# Substitutions in a nanobody against a polyhydroxyalkanoic acid synthase: from N52S + S56D + G99T to F58N

## The starting design and its pose

The target was a protein annotated as a polyhydroxyalkanoic acid synthase from Alphaproteobacteria, possibly only one domain of it. The binder was a nanobody of 114 residues. Nothing was measured at the bench: the structures, and the verdict on every substitution, were computed.

Target sequence: MAETIKVDIPHKLGRPGARQRIDEGFAKLRQDMLGGMVKFEDTWTGDHLDFRARVMGQTVTGRLDILEEHVHVEVDLPMFLASIAEKLKGRLRKEGQVLLEKK

Starting binder sequence: QVQLVESGGGLVQAEGSLRLSCLVSGDFASALSLGWYRQAPGKQREFVARINRDGSTFYADSVRGRFTISKDNSKKTLYLQMGSLQPEDTAVYYCRLIGDGTYWGQGTQVTVSS

Computed backbone of the complex, before any changes:
Amino acid sequence: MAETIKVDIPHKLGRPGARQRIDEGFAKLRQDMLGGMVKFEDTWTGDHLDFRARVMGQTVTGRLDILEEHVHVEVDLPMFLASIAEKLKGRLRKEGQVLLEKK
Amino acid sequence: QVQLVESGGGLVQAEGSLRLSCLVSGDFASALSLGWYRQAPGKQREFVARINRDGSTFYADSVRGRFTISKDNSKKTLYLQMGSLQPEDTAVYYCRLIGDGTYWGQGTQVTVSS
């Protein structure tokens, strides 16, 4: 089994504010997907999100939890992405920080 | 096909303890994540705790330090040990498994009296 990467992203938006930013981020992600090679599914349960994507024939699953002062993200990486797990973790942290910054 | 059956709920006094169990029928060992959620009357379902395949755990802030999630692979059972219970912990508690899909149990009622 491949690796699960875990990232915590601080925020000061409150739970509803963070939820709105994450919804906007996922909506933009769906908009930017091209060619139909990526199928993305997500299901909210309160402040918890389960997501699943099929990328190039492989399934990537993950979870996101909105907490008062941070958002916790876990992504289950398939075997072929395990060698770049630290790079993906760093990228996720950086993009999440931008998404959740107060403006 | 996976099915989840929760048990162990009931009435308990404040500051008391309770242990919930979730028996899993189907492939337990390949589950990516197992967790507990709860829904109080008039509120949305909320995350409580999870334990992932690699053994890592994650807790909601409201229960961290009071609740402990664990699993027993040989019994195909997920547990939630709840301590220092307060009236605001009153809810229906649901077991969840993530594997080839997402599966939910039917829930077990926990009521904490003051």
């Amino acid at each position: 089994m491949a690796e699960t990467i875990k990232v915590d992203i601080p925020h000061k938006l409150g739970r509803p504010g963070a939820r709105q930013r994450i919804d906007e981020g996922f909506a933009k992600l769906r908009q930017d997907m091209l060619g139909g090679m990526v199928k993305f599914e997500d299901t909210w349960t309160g402040d918890h999100l389960d997501f699943r994507a099929r990328v190039m024939g492989q399934t990537v699953t993950g979870r996101l939890d909105i907490l008062e002062e941070h958002v916790h993200v876990e992504v289950d990486l398939p075997m072929f992405l395990a060698s770049i797990a630290e790079k993906l973790k760093g990228r996720l942290r950086k993009e999440g920080q931008v998404l959740l910054e107060k403006k | 096909q996976v099915q989840l059956v929760e048990s162990g709920g009931g009435l308990v006094q404040a500051e008391g303890s309770l242990r919930l169990s979730c028996l899993v029928s189907g492939d337990f060992a390949s589950a990516l994540s197992l967790g507990w959620y709860r829904q109080a009357p008039g509120k949305q379902r909320e995350f409580v705790a999870r334990i992932n395949r690699d053994g890592s755990t994650f807790y909601a802030d409201s229960v961290r330090g009071r609740f402990t999630i664990s699993k027993d692979n040989s019994k195909k059972t997920l547990y939630l040990q709840m301590g220092s219970l307060q009236p605001e912990d009153t809810a229906v508690y649901y077991c969840r498994l993530i594997g080839d899909g997402t599966y939910w149990g039917q829930g077990t009622q926990v009521t904490v009296s003051s």

Residues are numbered sequentially along each chain, not by an antibody scheme. In the modelled pose, the binder lay mainly against target strands rich in charged side chains. In CDR1, L32 packed on target M1 and S33 on target R63. In CDR2, R50 formed salt bridges with target D65 and E74 despite lying close to the like-charged R63; N52 hydrogen-bonded to E74, D54 formed a salt bridge with K6, and F58 packed on D65, L67 and H72. In CDR3, R96 paired with target D50 and hydrogen-bonded to H48, I98 lay on R63, and the backbone of G99 hydrogen-bonded to R52. Framework residues Y37, R45 and F47 covered target T45 and H48.

## N52S + S56D + G99T

Computationally, the binder carrying N52S + S56D + G99T bound unfavorably compared with the running best, and the starting design was retained. N52 had hydrogen-bonded to target E74, S56 had sat at the edge of K6, and the backbone of G99 had bonded to R52. The variant's own pose was too uncertain to show what replaced these contacts. With three changes made together, the loss could not be assigned to any one of them.

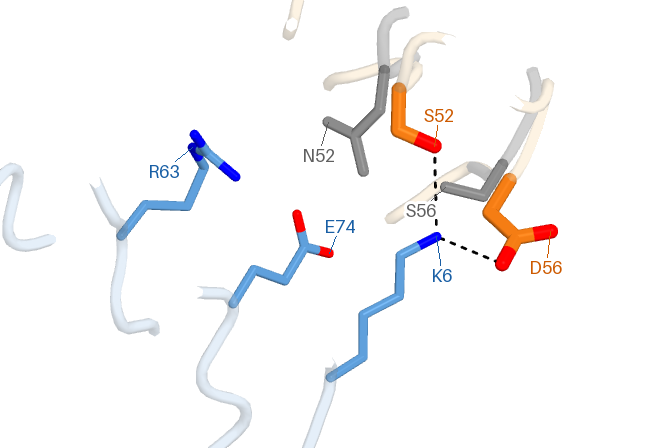
Close-up of N52S and S56D, with the old side chains in gray, the new ones in orange and target residues K6, R63 and E74 in blue. Only one of the repeated predictions is pictured each time, with dashes for its possible hydrogen bonds; only those that persist from model to model count as bonds in the text.

## R50H + D54P + D100L

In the event of R50H + D54P + D100L, affinity for the target was predicted to decrease by a large margin, so the starting design remained the incumbent. R50 had bridged target D65 and E74, and D54 had paired with K6; D100 had made only slight contact with R52. Proline cannot carry the charge that D54 offered K6, and histidine is a poorer partner than arginine for two acids. Those losses probably contributed, but no reliable pose was obtained and the shares could not be separated.

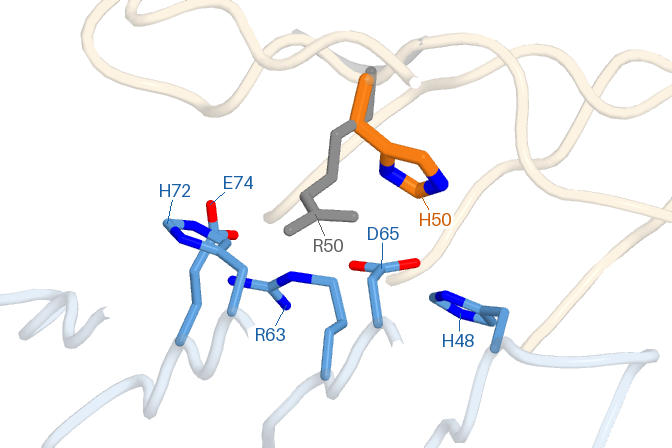
Close-up of R50H laid onto the earlier design's pose, with target residues H48, R63, D65, H72 and E74.

## L32T + N52S + D100T

The outcome of L32T + N52S + D100T for engagement of the target was a predicted improvement, and all three substitutions were carried forward. L32 had packed on target M1; T32 instead hydrogen-bonded to T61 and packed on D76. S52 kept the bond to E74 that N52 had made. At position 100, where D100 had made little contact, the backbone of T100 now bonded to R52. Elsewhere, S56 gained a hydrogen bond to K6. The new polar contacts plausibly helped, though the three changes were never tested apart.

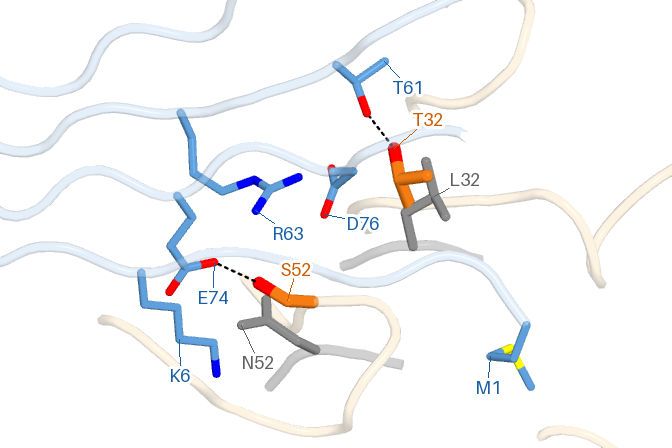
Close-up of L32T and N52S, with target residues M1, K6, T61, R63, E74 and D76.

## S33G

Swapping in S33G was predicted to leave the binder a weaker binder of the target, and S33 was kept. S33, in CDR1, had only grazed target R63, and G33 made no lasting contact. The larger change was in the pose, which shifted: T32 lost its bond to T61, and Y37 lost its packing on T45 and its bond to D50. New packing by Q44, R45 and F47 did not compensate. Glycine's extra backbone freedom may have loosened CDR1, although the contacts cannot prove it.

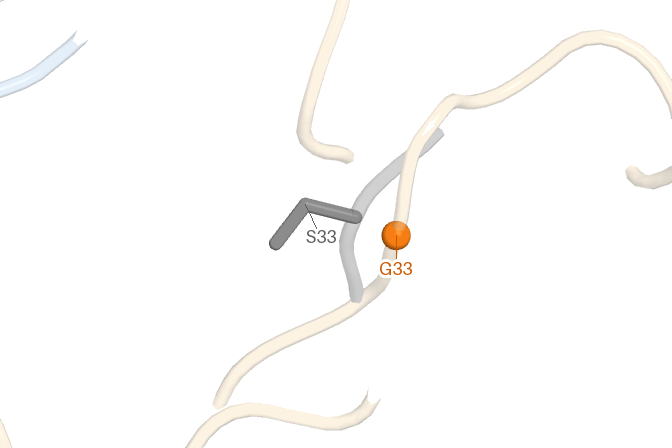
Close-up of S33G with the old binder laid onto the new pose, where no target residue is close enough to be drawn.

## T32D

Binding was evaluated computationally for T32D, which hurt predicted binding badly; T32 stayed. In the incumbent, T32 hydrogen-bonded to target T61 and packed on D76. Aspartate brings a negative charge towards the acidic D76, so repulsion is a likely cause. The variant's placement was too unsure to confirm it.

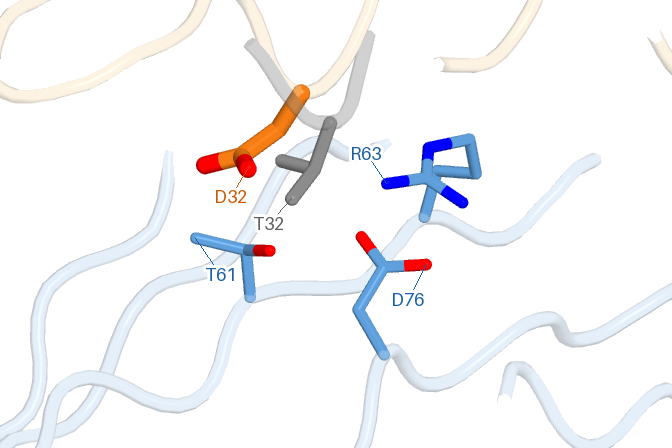
Close-up of T32D, with target residues T61, R63 and D76.

## T32R + F58N + G99E

Here T32R + F58N + G99E sharply lowered predicted binding, and the incumbent was unchanged. T32 had contacted target T61 and D76, F58 had packed on D65, L67 and H72, and G99 had lain lightly against R52, T59 and T61. Asparagine offers much less surface than phenylalanine for covering H72, which may account for part of the loss. The model settled on no dependable arrangement, and the individual effects remained mixed.

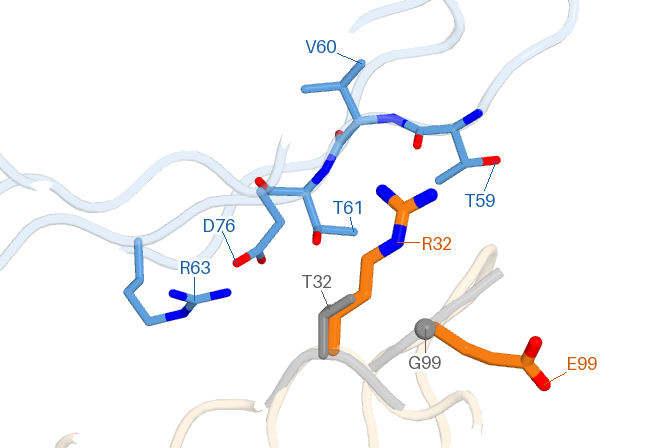
Close-up of T32R and G99E laid onto the earlier design's pose, with target residues T59, V60, T61, R63 and D76.

## S52R + R53F + I98T

Computationally, the binder carrying S52R + R53F + I98T bound far less favorably than the running best and was not adopted. S52 had hydrogen-bonded to target E74, R53 had made light contact around A2, E3, T4, D76 and L77, and I98 had packed on D50 and T61. Arginine at position 52 would add positive charge near target R63, a possible source of repulsion. Without a credible pose, this remained a guess, and no single substitution could be blamed.

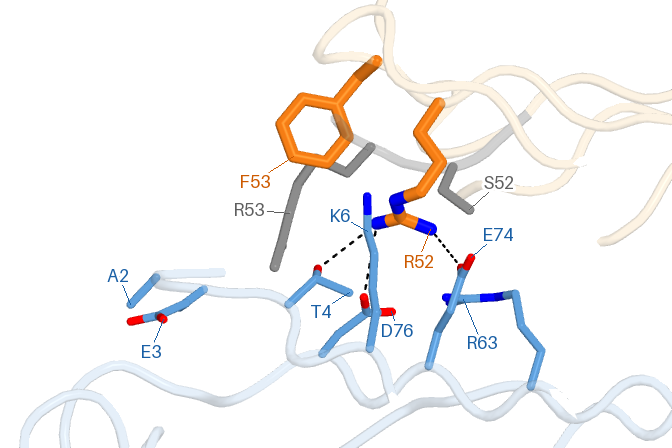
Close-up of S52R and R53F, with target residues A2, E3, T4, K6, R63, E74 and D76.

## R53W

In the event of R53W, affinity for the target was predicted to increase, and W53 entered the incumbent. R53, in CDR2, had only skimmed the target's first strand. W53 packed on A2 and E3 and hydrogen-bonded to T4. Nearby, S52 exchanged its bond to E74 for one to R63, and R45 packed on T45. The likeliest reason for the gain is that tryptophan's broad surface turned a loose contact into a firm one.

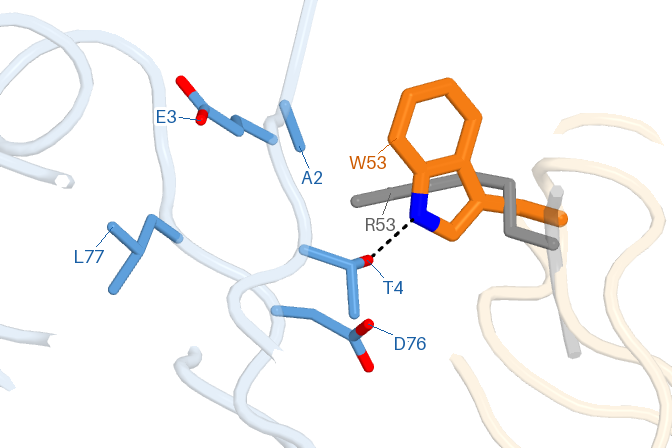
Close-up of R53W, with target residues A2, E3, T4, D76 and L77.

## S56P

The outcome of S56P for engagement of the target was a predicted loss, so S56 was retained. S56 had hydrogen-bonded to target K6. Proline has no side-chain hydroxyl to make that bond, and P56 held no stable contact. The binder also adopted a different pose, so the lost bond may be only part of the explanation.

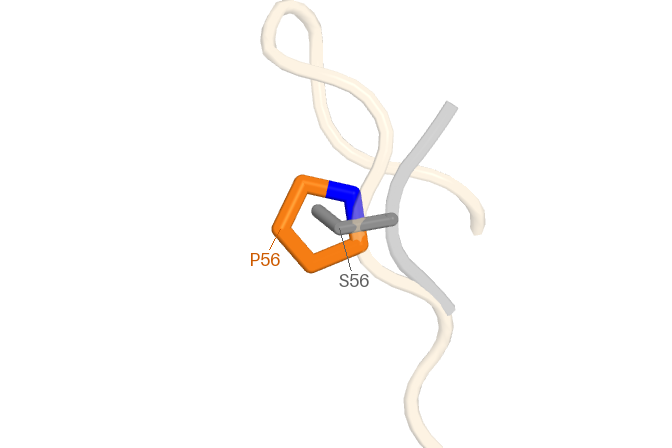
Close-up of S56P with the old binder laid onto the new pose, where no target residue is close enough to be drawn.

## T32I

Swapping in T32I was predicted to leave the binder a much weaker binder of the target, and T32 was kept. I32 packed on target M1 but gave up the hydrogen bond to T61 and the packing on D76. Y37 also lost its bond to D50, S52 its bond to R63, and W53 its packing on A2. Isoleucine lacks the hydroxyl that served T32, which probably explains at least the local loss.

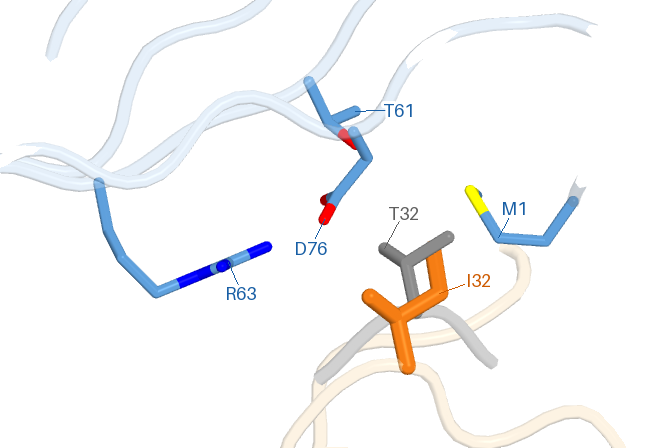
Close-up of T32I, with target residues M1, T61, R63 and D76.

## I98F

Binding was evaluated computationally for I98F, which hurt predicted binding; I98 remained. I98, in CDR3, had packed on target D50 and T61, whereas F98 packed on H48 and R63. The pose shifted, costing T32 its bond to T61 and Y37 its contacts with T45 and D50, while F47 gained packing on D65. The bulkier ring probably did not fit the space that isoleucine had filled.

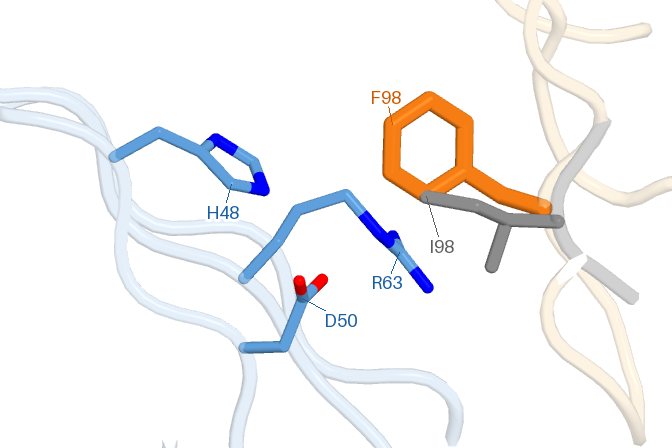
Close-up of I98F with the old binder laid onto the new pose, with target residues H48, D50 and R63.

## T32D + D54S + S56D

Here T32D + D54S + S56D lowered predicted binding by a large margin, and none of the three was kept. T32 had bonded to target T61, while D54 and S56 had both engaged K6, through a salt bridge and a hydrogen bond respectively. Serine cannot supply the charge of D54, and D32 would again sit near the acidic D76. With no clear pose, the contributions stayed entangled.

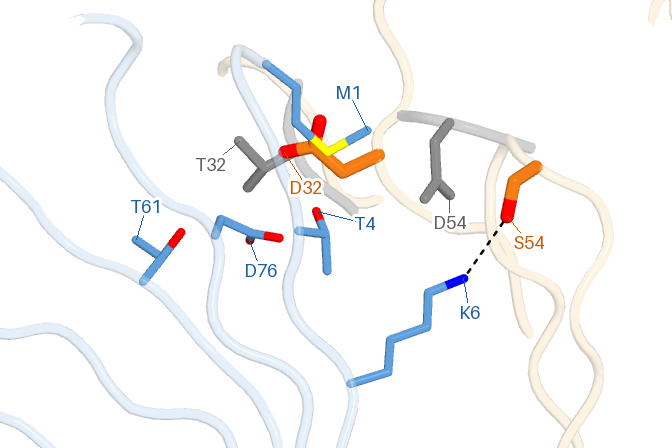
Close-up of T32D and D54S, with target residues M1, T4, K6, T61 and D76.

## S56D

Computationally, the binder carrying S56D alone bound much less favorably than the running best, and S56 was retained. S56 had hydrogen-bonded to target K6. An aspartate there might have been expected to attract the lysine, so simple charge matching does not explain the result, and no usable pose was available to show what went wrong.

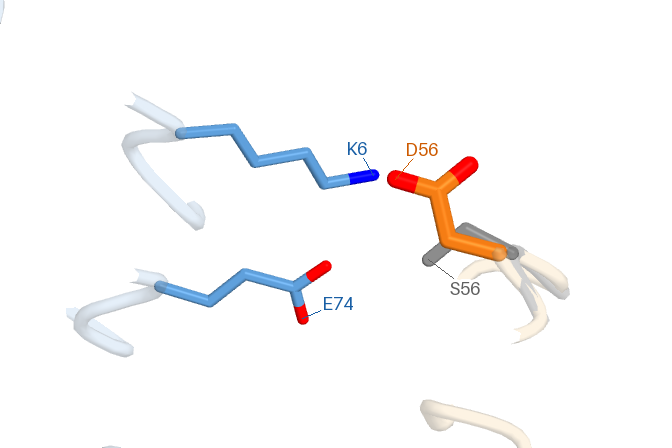
Close-up of S56D laid onto the earlier design's pose, with target residues K6 and E74.

## S33V

In the event of S33V, affinity for the target was predicted to increase, and V33 was carried forward. Yet S33 and V33 both made only marginal contact with target R63, and no other contact change was evident. The interface therefore does not explain the gain. An effect within CDR1 itself is possible but was not shown.

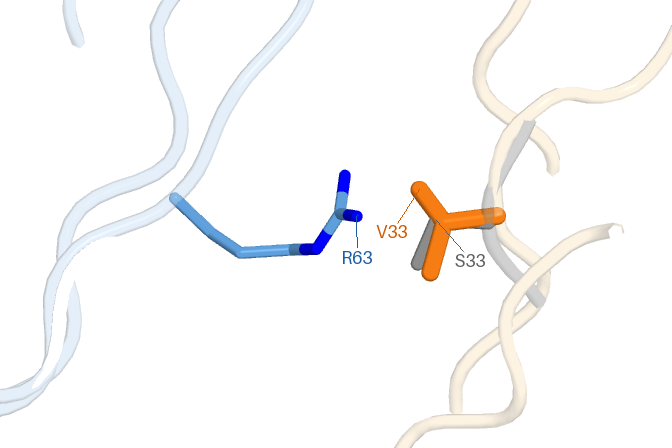
Close-up of S33V, with target residue R63.

## W53K

The outcome of W53K for engagement of the target was a predicted loss, and W53 stayed. W53 had packed on target M1, A2 and E3 and hydrogen-bonded to T4; K53 kept only the packing on M1. S52 also lost its bond to R63. Lysine's narrow chain probably could not cover the surface that the indole had covered.

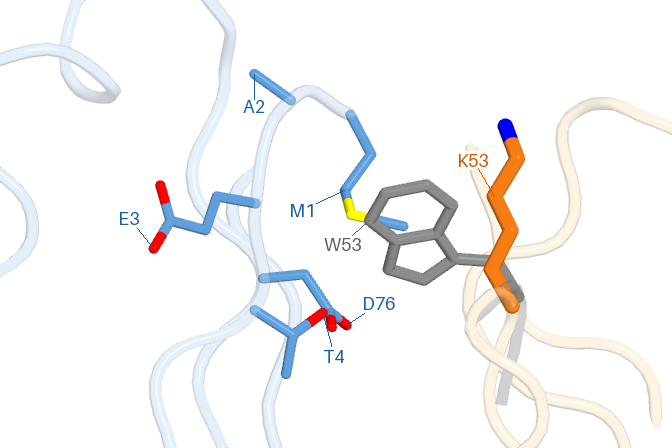
Close-up of W53K, with target residues M1, A2, E3, T4 and D76.

## W53Y

Swapping in W53Y was predicted to leave the binder a weaker binder of the target, and W53 was again retained. Although tyrosine is aromatic, Y53 held none of tryptophan's contacts with M1, A2, E3 or T4. S52 regained a hydrogen bond to E74, which did not make up the difference. Tyrosine's smaller ring system may have been insufficient here.

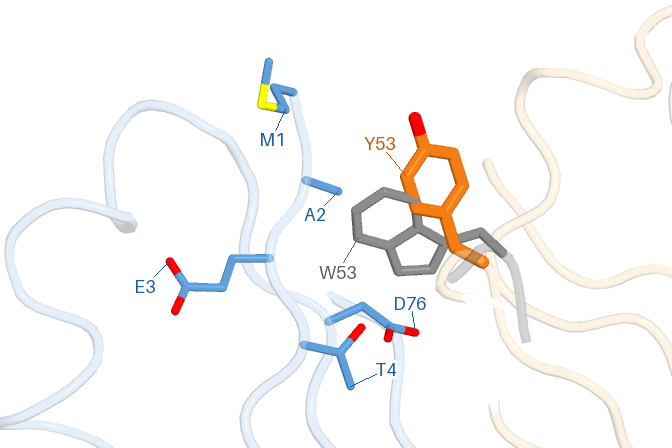
Close-up of W53Y, with target residues M1, A2, E3, T4 and D76.

## F58N

Binding was evaluated computationally for F58N, which hurt predicted binding severely; F58 was kept. F58 had packed on target D65 and H72, whereas N58 only brushed H72 and E74. The loss of a large hydrophobic ring is the probable reason, and this time no other substitution clouded the comparison.

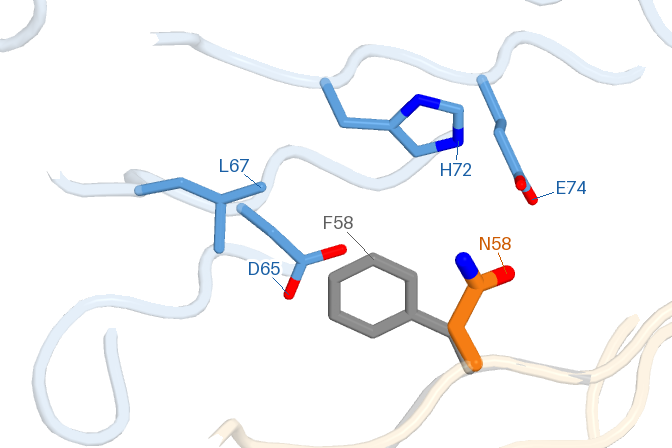
Close-up of F58N, with target residues D65, L67, H72 and E74.

## The resulting design

The best design carried L32T + S33V + N52S + R53W + D100T. It was predicted to bind far better than the starting design, with moderate confidence in its modelled interface. Whether it binds in reality is unknown.

Final binder sequence: QVQLVESGGGLVQAEGSLRLSCLVSGDFASATVLGWYRQAPGKQREFVARISWDGSTFYADSVRGRFTISKDNSKKTLYLQMGSLQPEDTAVYYCRLIGTGTYWGQGTQVTVSS

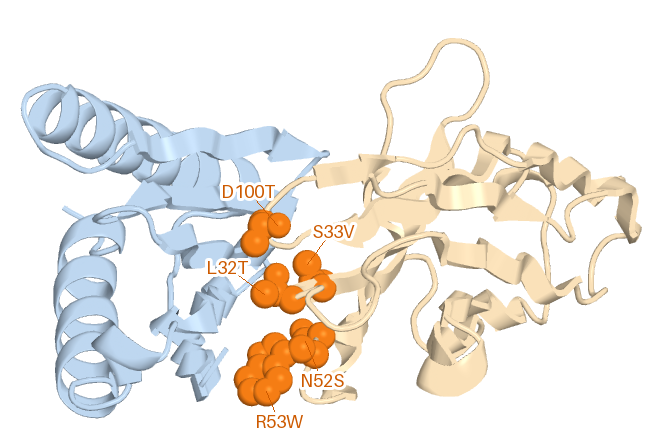
The whole final complex, with the target in pale blue, the binder in pale orange and the side chains that differ from the start as orange spheres.

## What this target wants from a binder

The predictions favor a CDR2 that grips the target at several points. Position 53 called for tryptophan against target M1, A2, E3 and T4: arginine, lysine and tyrosine all fared worse, so neither positive charge nor an aromatic ring alone was enough. Position 58 needed a large hydrophobic ring over D65 and H72, and asparagine should be avoided. Position 56 favored a small hydroxyl side chain near K6; proline and aspartate each failed alone, the latter for reasons the contacts leave open.

In CDR1, position 32 favored threonine, which reached T61 beside the acidic D76. Aspartate and isoleucine were both strongly disfavored there. Position 33 accepted serine, preferred valine and lost with glycine, though its contacts do not say why. In CDR3, isoleucine at position 98 was preferred to phenylalanine.

Other positions carry more doubt. R50 facing D65 and E74, D54 facing K6, and R96 facing D50 form sensible charge pairs, but R50 and D54 were changed only alongside other residues, and R96 never was. Serine at 52 and threonine at 100 arrived together with T32, so their separate worth is unknown. Changes to G99 appeared only in losing combinations. The cautious course is to keep these charge pairs, avoid placing acids beside D76, and fill the surface around the target's first strand with a broad side chain.